# Reading a Binder Interface, One Mutation at a Time

The surface this binder covers is a mix of textures. Greasy side chains form its middle, a few positive charges sit among them, and polar loop residues line one side. A good partner has to offer oil to the greasy parts and charge or hydrogen bonds to the rest.

The surface belongs to a DUF2442 domain-containing protein from Pseudomonadota, whose family name simply marks a domain of unknown function. The binder is a minibinder of 89 residues, built from short helices. Everything below, structures and outcomes alike, comes from computation; nothing was measured at the bench.

Target sequence: MTPDVTQAQALQNFELLVTFADGEQRRFSMLPYLKYPAYQGLRDLGKFAQAHVSNGTVAWDDEIDISPDTLYIAGQTVSSECNLNLNL

Starting design: SMLYPKQMASNLVYMLKMPGDEEVKNELRELIMKYSDEGEKAIKELEENGKEEPLFEVLIEAVKKHEKEFEEVMDKFIDSVDEEDVKNN

Predicted structure:
Amino acid sequence: MTPDVTQAQALQNFELLVTFADGEQRRFSMLPYLKYPAYQGLRDLGKFAQAHVSNGTVAWDDEIDISPDTLYIAGQTVSSECNLNLNL
Amino acid sequence: SMLYPKQMASNLVYMLKMPGDEEVKNELRELIMKYSDEGEKAIKELEENGKEEPLFEVLIEAVKKHEKEFEEVMDKFIDSVDEEDVKNN
Repeated sequence: MTPDVTQAQALQNFELLVTFADGEQRRFSMLPYLKYPAYQGLRDLGKFAQAHVSNGTVAWDDEIDISPDTLYIAGQTVSSECNLNLNL
Repeated sequence: SMLYPKQMASNLVYMLKMPGDEEVKNELRELIMKYSDEGEKAIKELEENGKEEPLFEVLIEAVKKHEKEFEEVMDKFIDSVDEEDVKNN
């Protein structure tokens, strides 16, 4: 099924860059989720920046996480041509 | 902190660029024009010419002074966003 998350990085504009155990990466926007009660606390930019890997998921604390299924299926694939040096 | 106004300004510029509720975007435009003499020109540079820098600079200063009002508009925008608004980015 969906591989575990192995790396997670909070980006600008409420986005996540997520790496999975199969080496796949996804860029995923949390914006559509921030209106739901479970995720409203992530509107705080300092809280959002605390995104990290926990038990193969992305979590922000003991109460807020998001499944690897959501991230893998709904996330946008990152180009394999991308150099790790971001040209932004 | 010094980073918060820059981060909020970036989010607000992004809000105007992405698909979304036009009524909420109009609230943002009005707030920018209310608190900046250069706001209307900066909005036009973004919307007509794709130039972000003037609006980003206006917003940093406006957010420093009126943080709560801009947060309220951003909250309204977040409440209106759905998955299709972000799916093609």

In the starting design, three parts of the binder do the work. On helix 1, Q7 packs against the target's L45, and Y14 against its N13 and L31. On helix 5, I78 lies against the target's L34 and R43, while D75 and D79 both form salt bridges with R43. Past that helix, V81 covers the target's L31 and P32, and its backbone hydrogen-bonds to K35. On helix 6, E83 and V86 both rest on P32.

Each design below changes the parent, meaning the best design so far. A mutation is carried forward only if its design ranks better.

## D82R

This mutation swaps a negative side chain for a long positive one, and the design ranks far worse than the parent. D82 sits in the loop between helices 5 and 6, only grazing the target's P32 and K35. With arginine there, the model no longer finds a placement it trusts. A likely reason is charge: arginine and the target's K35 are both positive and should repel. The parent is unchanged.

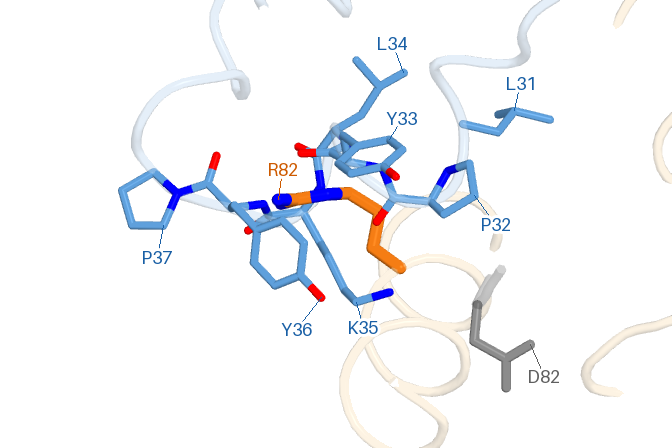
The binder's D82R mutation, old side chain gray and new one orange, modelled on the parent's pose near the target's P32 and K35 in blue. In every panel, a dashed line is a polar contact in that particular model; the text follows the consensus of the predictions, so the two can differ.

## I78L

Here one greasy side chain replaces another of the same size, on helix 5. Predicted affinity falls sharply. I78 packs against the target's L34 and R43, and with leucine the model loses its trusted placement. Leucine differs from isoleucine only in shape, and the contacts don't explain so large a drop. I78 stays.

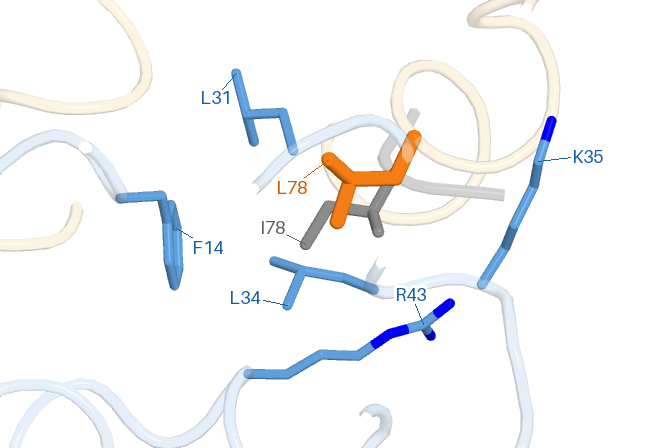
The binder's I78L mutation beside the target's L34 and R43.

## N89H

The last residue of the binder changes from asparagine to histidine, and the model sees next to no difference. Neither side chain holds a steady contact with the target, which probably explains the flat result. Some new contacts appear on helix 1, where S10 and N11 hydrogen-bond to the target's N13 and N11 also meets F14, but they bring no predicted gain. The parent keeps N89.

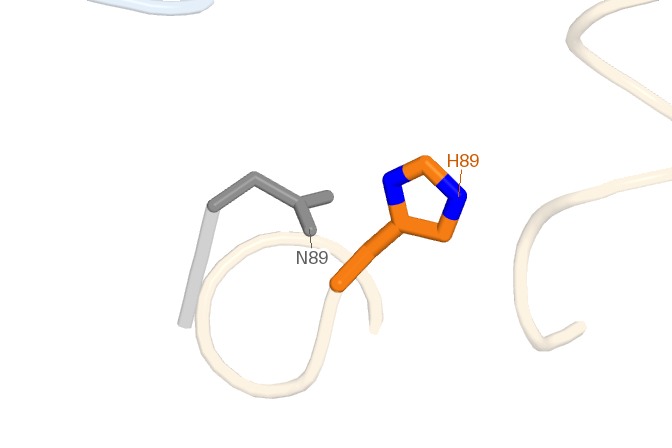
The binder's N89H mutation at the end of the chain, with no target residue close enough to draw.

## Y14W

A larger aromatic ring goes in on helix 1, and the design is less likely to bind, by the model. Y14 touches both N13 and L31 of the target; W14 keeps N13 but loses L31. The bulkier tryptophan may simply fit less well beside that leucine. Y14 remains in the parent.

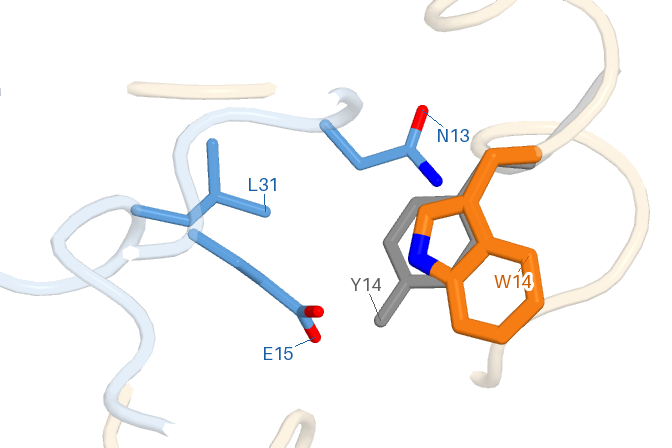
The binder's Y14W mutation near the target's N13 and L31.

## E83I

On helix 6, a charged side chain becomes a greasy one, and the mutation is predicted to be harmless. E83 packs against the target's P32 and hydrogen-bonds to Y33. Isoleucine gives up the hydrogen bond but still covers P32. Greasy contact with the proline may make up for the lost bond. With no clear gain, E83 stays.

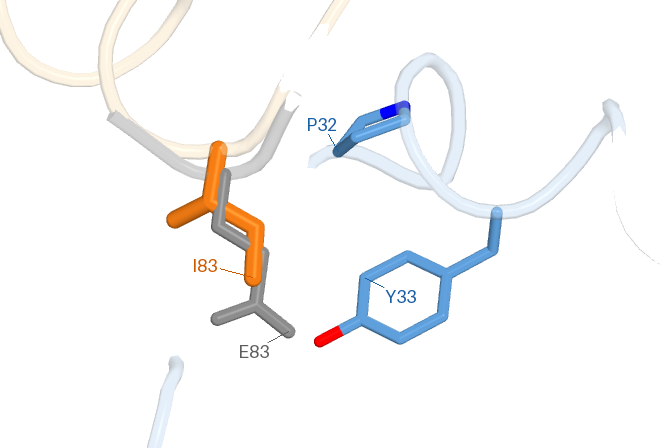
The binder's E83I mutation beside the target's P32 and Y33.

## E83Q

The same position now takes glutamine, which is close to glutamate in size but uncharged. This one ranks far worse. The model finds no reliable placement, so neither the P32 contact nor the Y33 hydrogen bond can be counted on. Losing the charge can't be the whole story, since isoleucine has none either and does about as well as glutamate. The contacts leave this result unexplained, and the parent keeps E83.

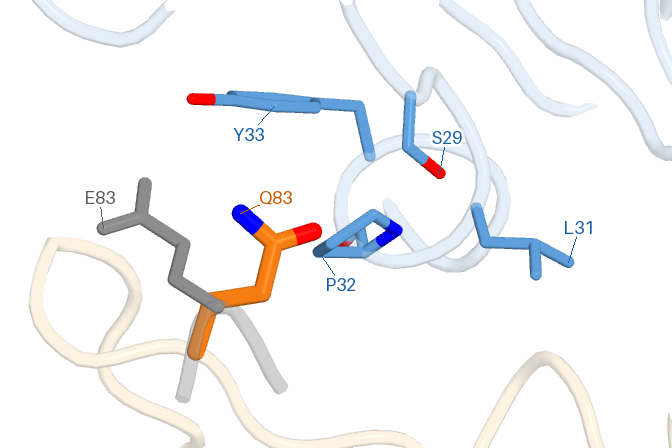
The binder's E83Q mutation, modelled on the parent's pose near the target's P32 and Y33.

## K87A

A long positive side chain on helix 6 is cut back to alanine, and the predicted effect is neutral. In the parent, it is K87's backbone, not its side chain, that hydrogen-bonds to the target's Q76. With alanine that contact fades to a light touch. The lysine side chain seems to add little here. The parent goes on unchanged.

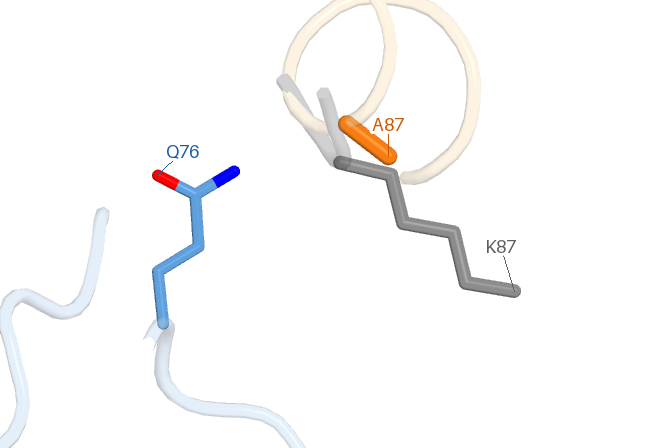
The binder's K87A mutation near the target's Q76.

## D82S

Back in the loop after helix 5, aspartate gives way to small, neutral serine, and the modelled interface improves. The contacts hardly move: like D82, S82 only brushes the target's P32 and K35. They don't show where the gain comes from. Serine does avoid the positive charge that arginine brought to this spot. D82S is carried forward into a new parent.

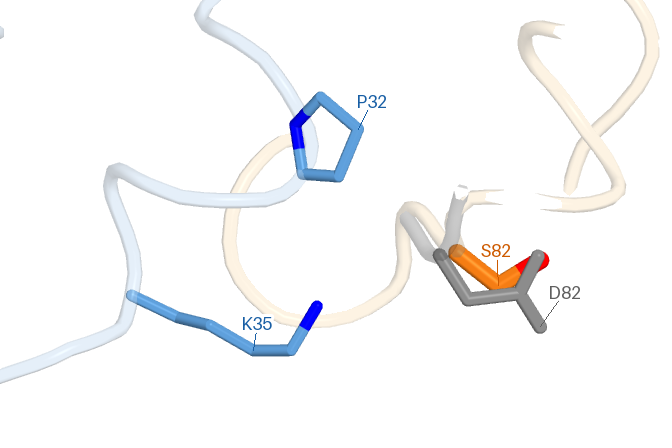
The binder's D82S mutation beside the target's P32 and K35.

## D75N/I78L/S80T

Three mutations arrive together on helix 5, and the design ranks better than the parent. N75 trades the salt bridge with the target's R43 for hydrogen bonds to it, from both side chain and backbone. L78 keeps L34 and R43 but gives up a contact with F14 that I78 makes in this parent. T80, like S80, has no steady contact.

Leucine at 78 ranked far worse when it came alone in the starting design. Here it has two companions and S82 nearby, so the gain belongs to the set and can't be assigned to any one mutation. All three carry forward.

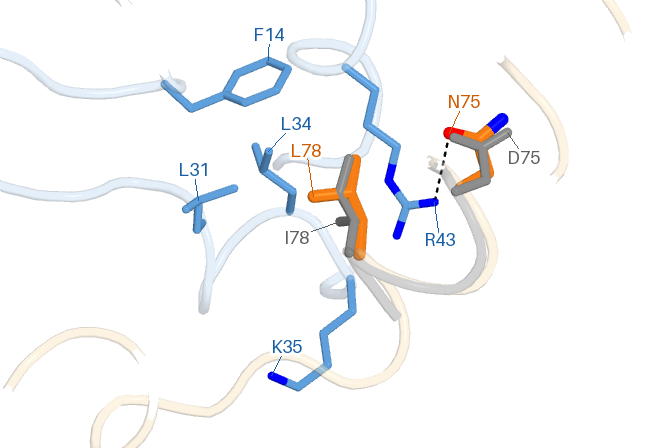
The binder's I78L and D75N mutations near the target's F14, L34 and R43.

## N11H/N75E/L78M

This trio touches helix 1 and helix 5, and it is predicted to be strongly harmful. In the parent, N11 hydrogen-bonds to the backbone of the target's N13 and packs on F14, N75 hydrogen-bonds to R43, and L78 covers L34 and R43. The model can't place the new design reliably, so all of those contacts are in doubt. Three working positions change at once, and the blame can't be divided. The parent stands.

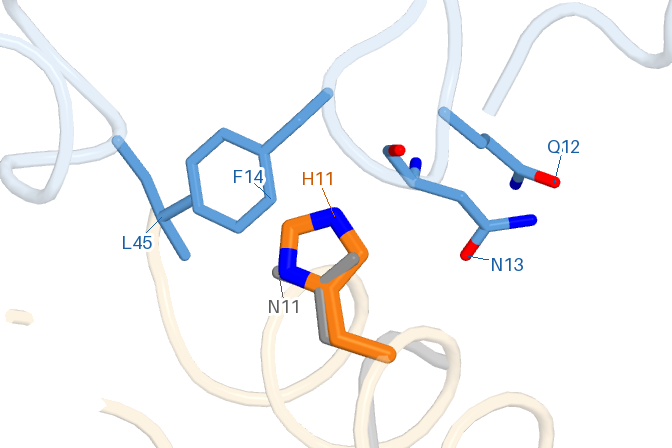
The binder's N11H mutation, modelled on the parent's pose near the target's N13 and F14.

## Y14T/N75E/V81Q

Another three mutations, and predicted affinity drops steeply. Y14 gives up its aromatic ring, N75 becomes a longer, charged glutamate, and V81 turns from greasy to polar. V81 normally lies on the target's L31 and P32, and Y14 also reaches L31. Losing greasy surface over that leucine may well hurt, but the design doesn't separate that from the change at 75. None of the three is kept.

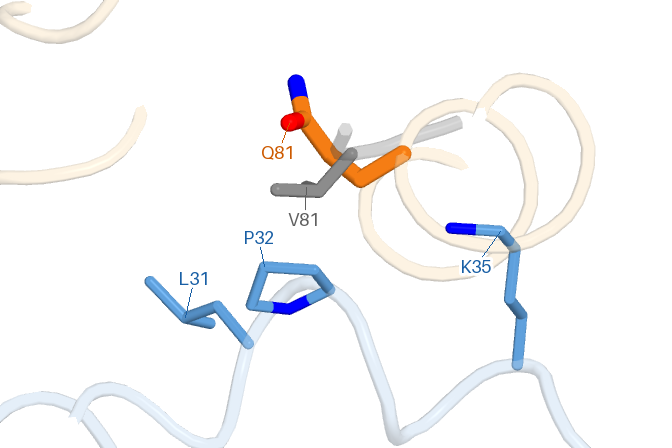
The binder's V81Q mutation, modelled on the parent's pose near the target's L31, P32 and K35.

## S10L

On helix 1, a small polar residue becomes a greasy one, and the design ranks far worse. S10 hydrogen-bonds to the target's N13; L10 can't, and packs on Q12 instead. Putting a greasy side chain against polar neighbors is a likely cost. Contacts farther off shift too, with N75 losing its backbone hydrogen bond to R43 and V86 its contact with L31. S10 stays.

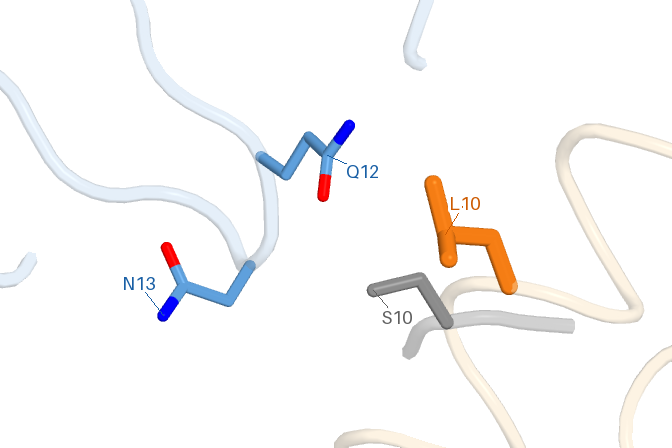
The binder's S10L mutation beside the target's Q12 and N13.

## E57K

This mutation reverses a charge on helix 4, and the model is indifferent to it. Neither E57 nor K57 has a steady contact with the target, so a flat result is no surprise. The parent keeps E57.

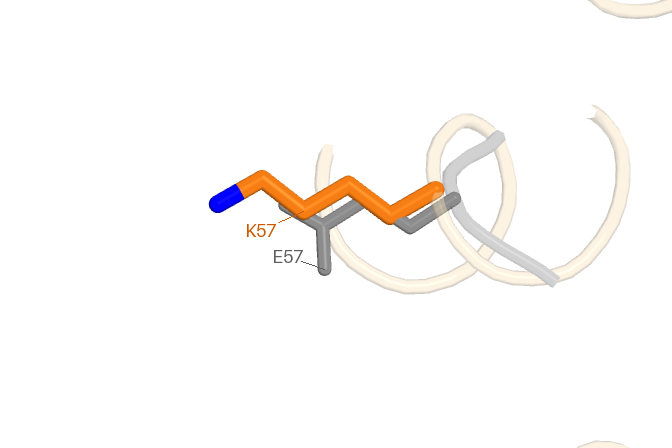
The binder's E57K mutation on helix 4, with no target residue close enough to draw.

## L78A

Leucine 78 is trimmed to alanine, with nothing else changed, and the modelled interface deteriorates badly. L78 packs on the target's L34 and R43, and with alanine the model has no placement it trusts. The small side chain probably leaves too little greasy surface to cover L34. L78 is retained.

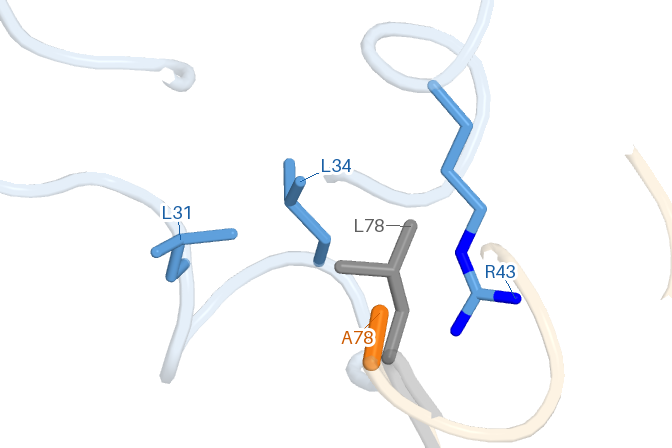
The binder's L78A mutation, modelled on the parent's pose near the target's L31, L34 and R43.

## L78Y/D79E/S82D

Three mutations land on helix 5 and the loop after it, and the design is far less likely to bind, by the model. On paper the contacts look rich. Y78 reaches F14, L31, L34 and R43 of the target, E79 keeps the salt bridge with R43, and D82 forms one with K35.

Yet the binder settles differently on the target, as Y14 loses N13 and N75 loses its backbone hydrogen bond to R43. The bulk of tyrosine may contribute to that, though the three changes can't be told apart. The parent is kept as it was.

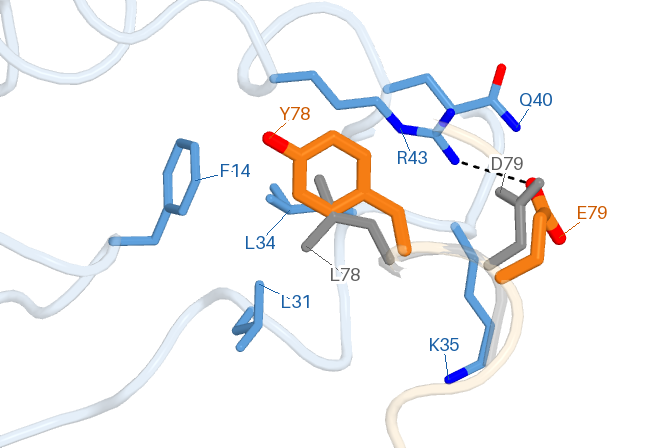
The binder's L78Y and D79E mutations near the target's F14, L31, L34 and R43.

## L3R

Near the start of the binder, in the loop before helix 1, a greasy residue with no steady contact becomes a positive one. The design ranks better. R3 forms a salt bridge with the target's D44, a natural match of opposite charges and the likeliest source of the gain. Next door, Y4 now packs on G46, while V86 loses L31. L3R is carried forward.

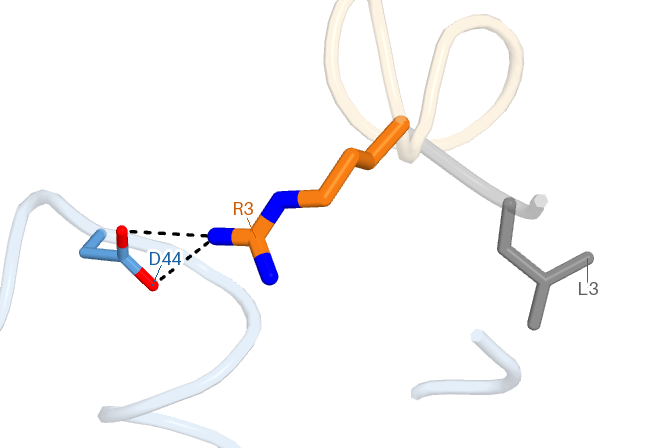
The binder's L3R mutation beside the target's D44.

## The best design

The design with L3R is the best overall, and it ranks far better than the starting one. It carries five mutations: L3R, D75N, I78L, S80T and D82S.

Final design: SMRYPKQMASNLVYMLKMPGDEEVKNELRELIMKYSDEGEKAIKELEENGKEEPLFEVLIEAVKKHEKEFEEVMNKFLDTVSEEDVKNN

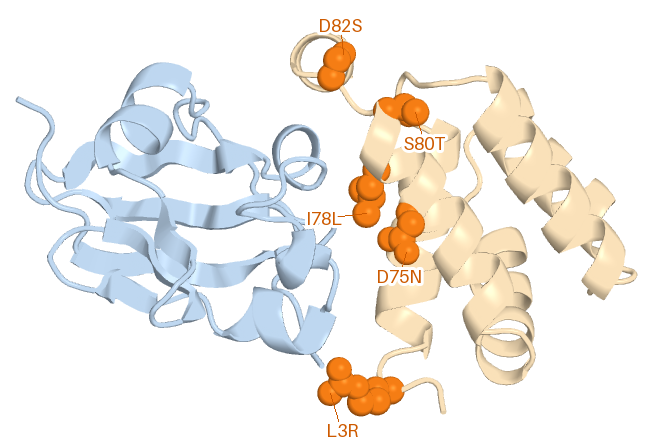
The whole modelled complex, with the target in pale blue, the binder in pale orange and the mutated side chains as orange spheres.

## What this target wants from a binder

The predictions favor a greasy patch over the target's L31, P32 and L34. In the best design, V81, V86, M18 and L78 supply it. Position 78 is the most sensitive: alanine fails by a wide margin, and leucine ranks far worse alone in the starting design yet sits in the best one, so its neighbors seem to matter. Methionine and tyrosine appear only in poorly ranked groups, which makes them doubtful rather than excluded.

R43 wants partners that are negative or can hydrogen-bond. D79 holds a salt bridge to it, and N75 hydrogen-bonds to it. Glutamate at 75 is in two designs that rank far worse, never alone.

On helix 1, the predictions favor tyrosine at 14, touching N13 and L31, over tryptophan. They also favor a small polar residue at 10, near N13, over leucine. At the start of the chain, a positive residue at 3 suits D44.

Near K35, position 82 does best with small, neutral serine, and arginine is the one to avoid. At 83, glutamate and isoleucine look interchangeable, but glutamine does not, for reasons the contacts don't show. Positions 57 and 89, away from the target, make little difference in the changes tried.

The broadest lesson is that more contacts don't guarantee a better predicted binder. The tyrosine at 78 touches more of the target than leucine does, and its design still ranks far worse.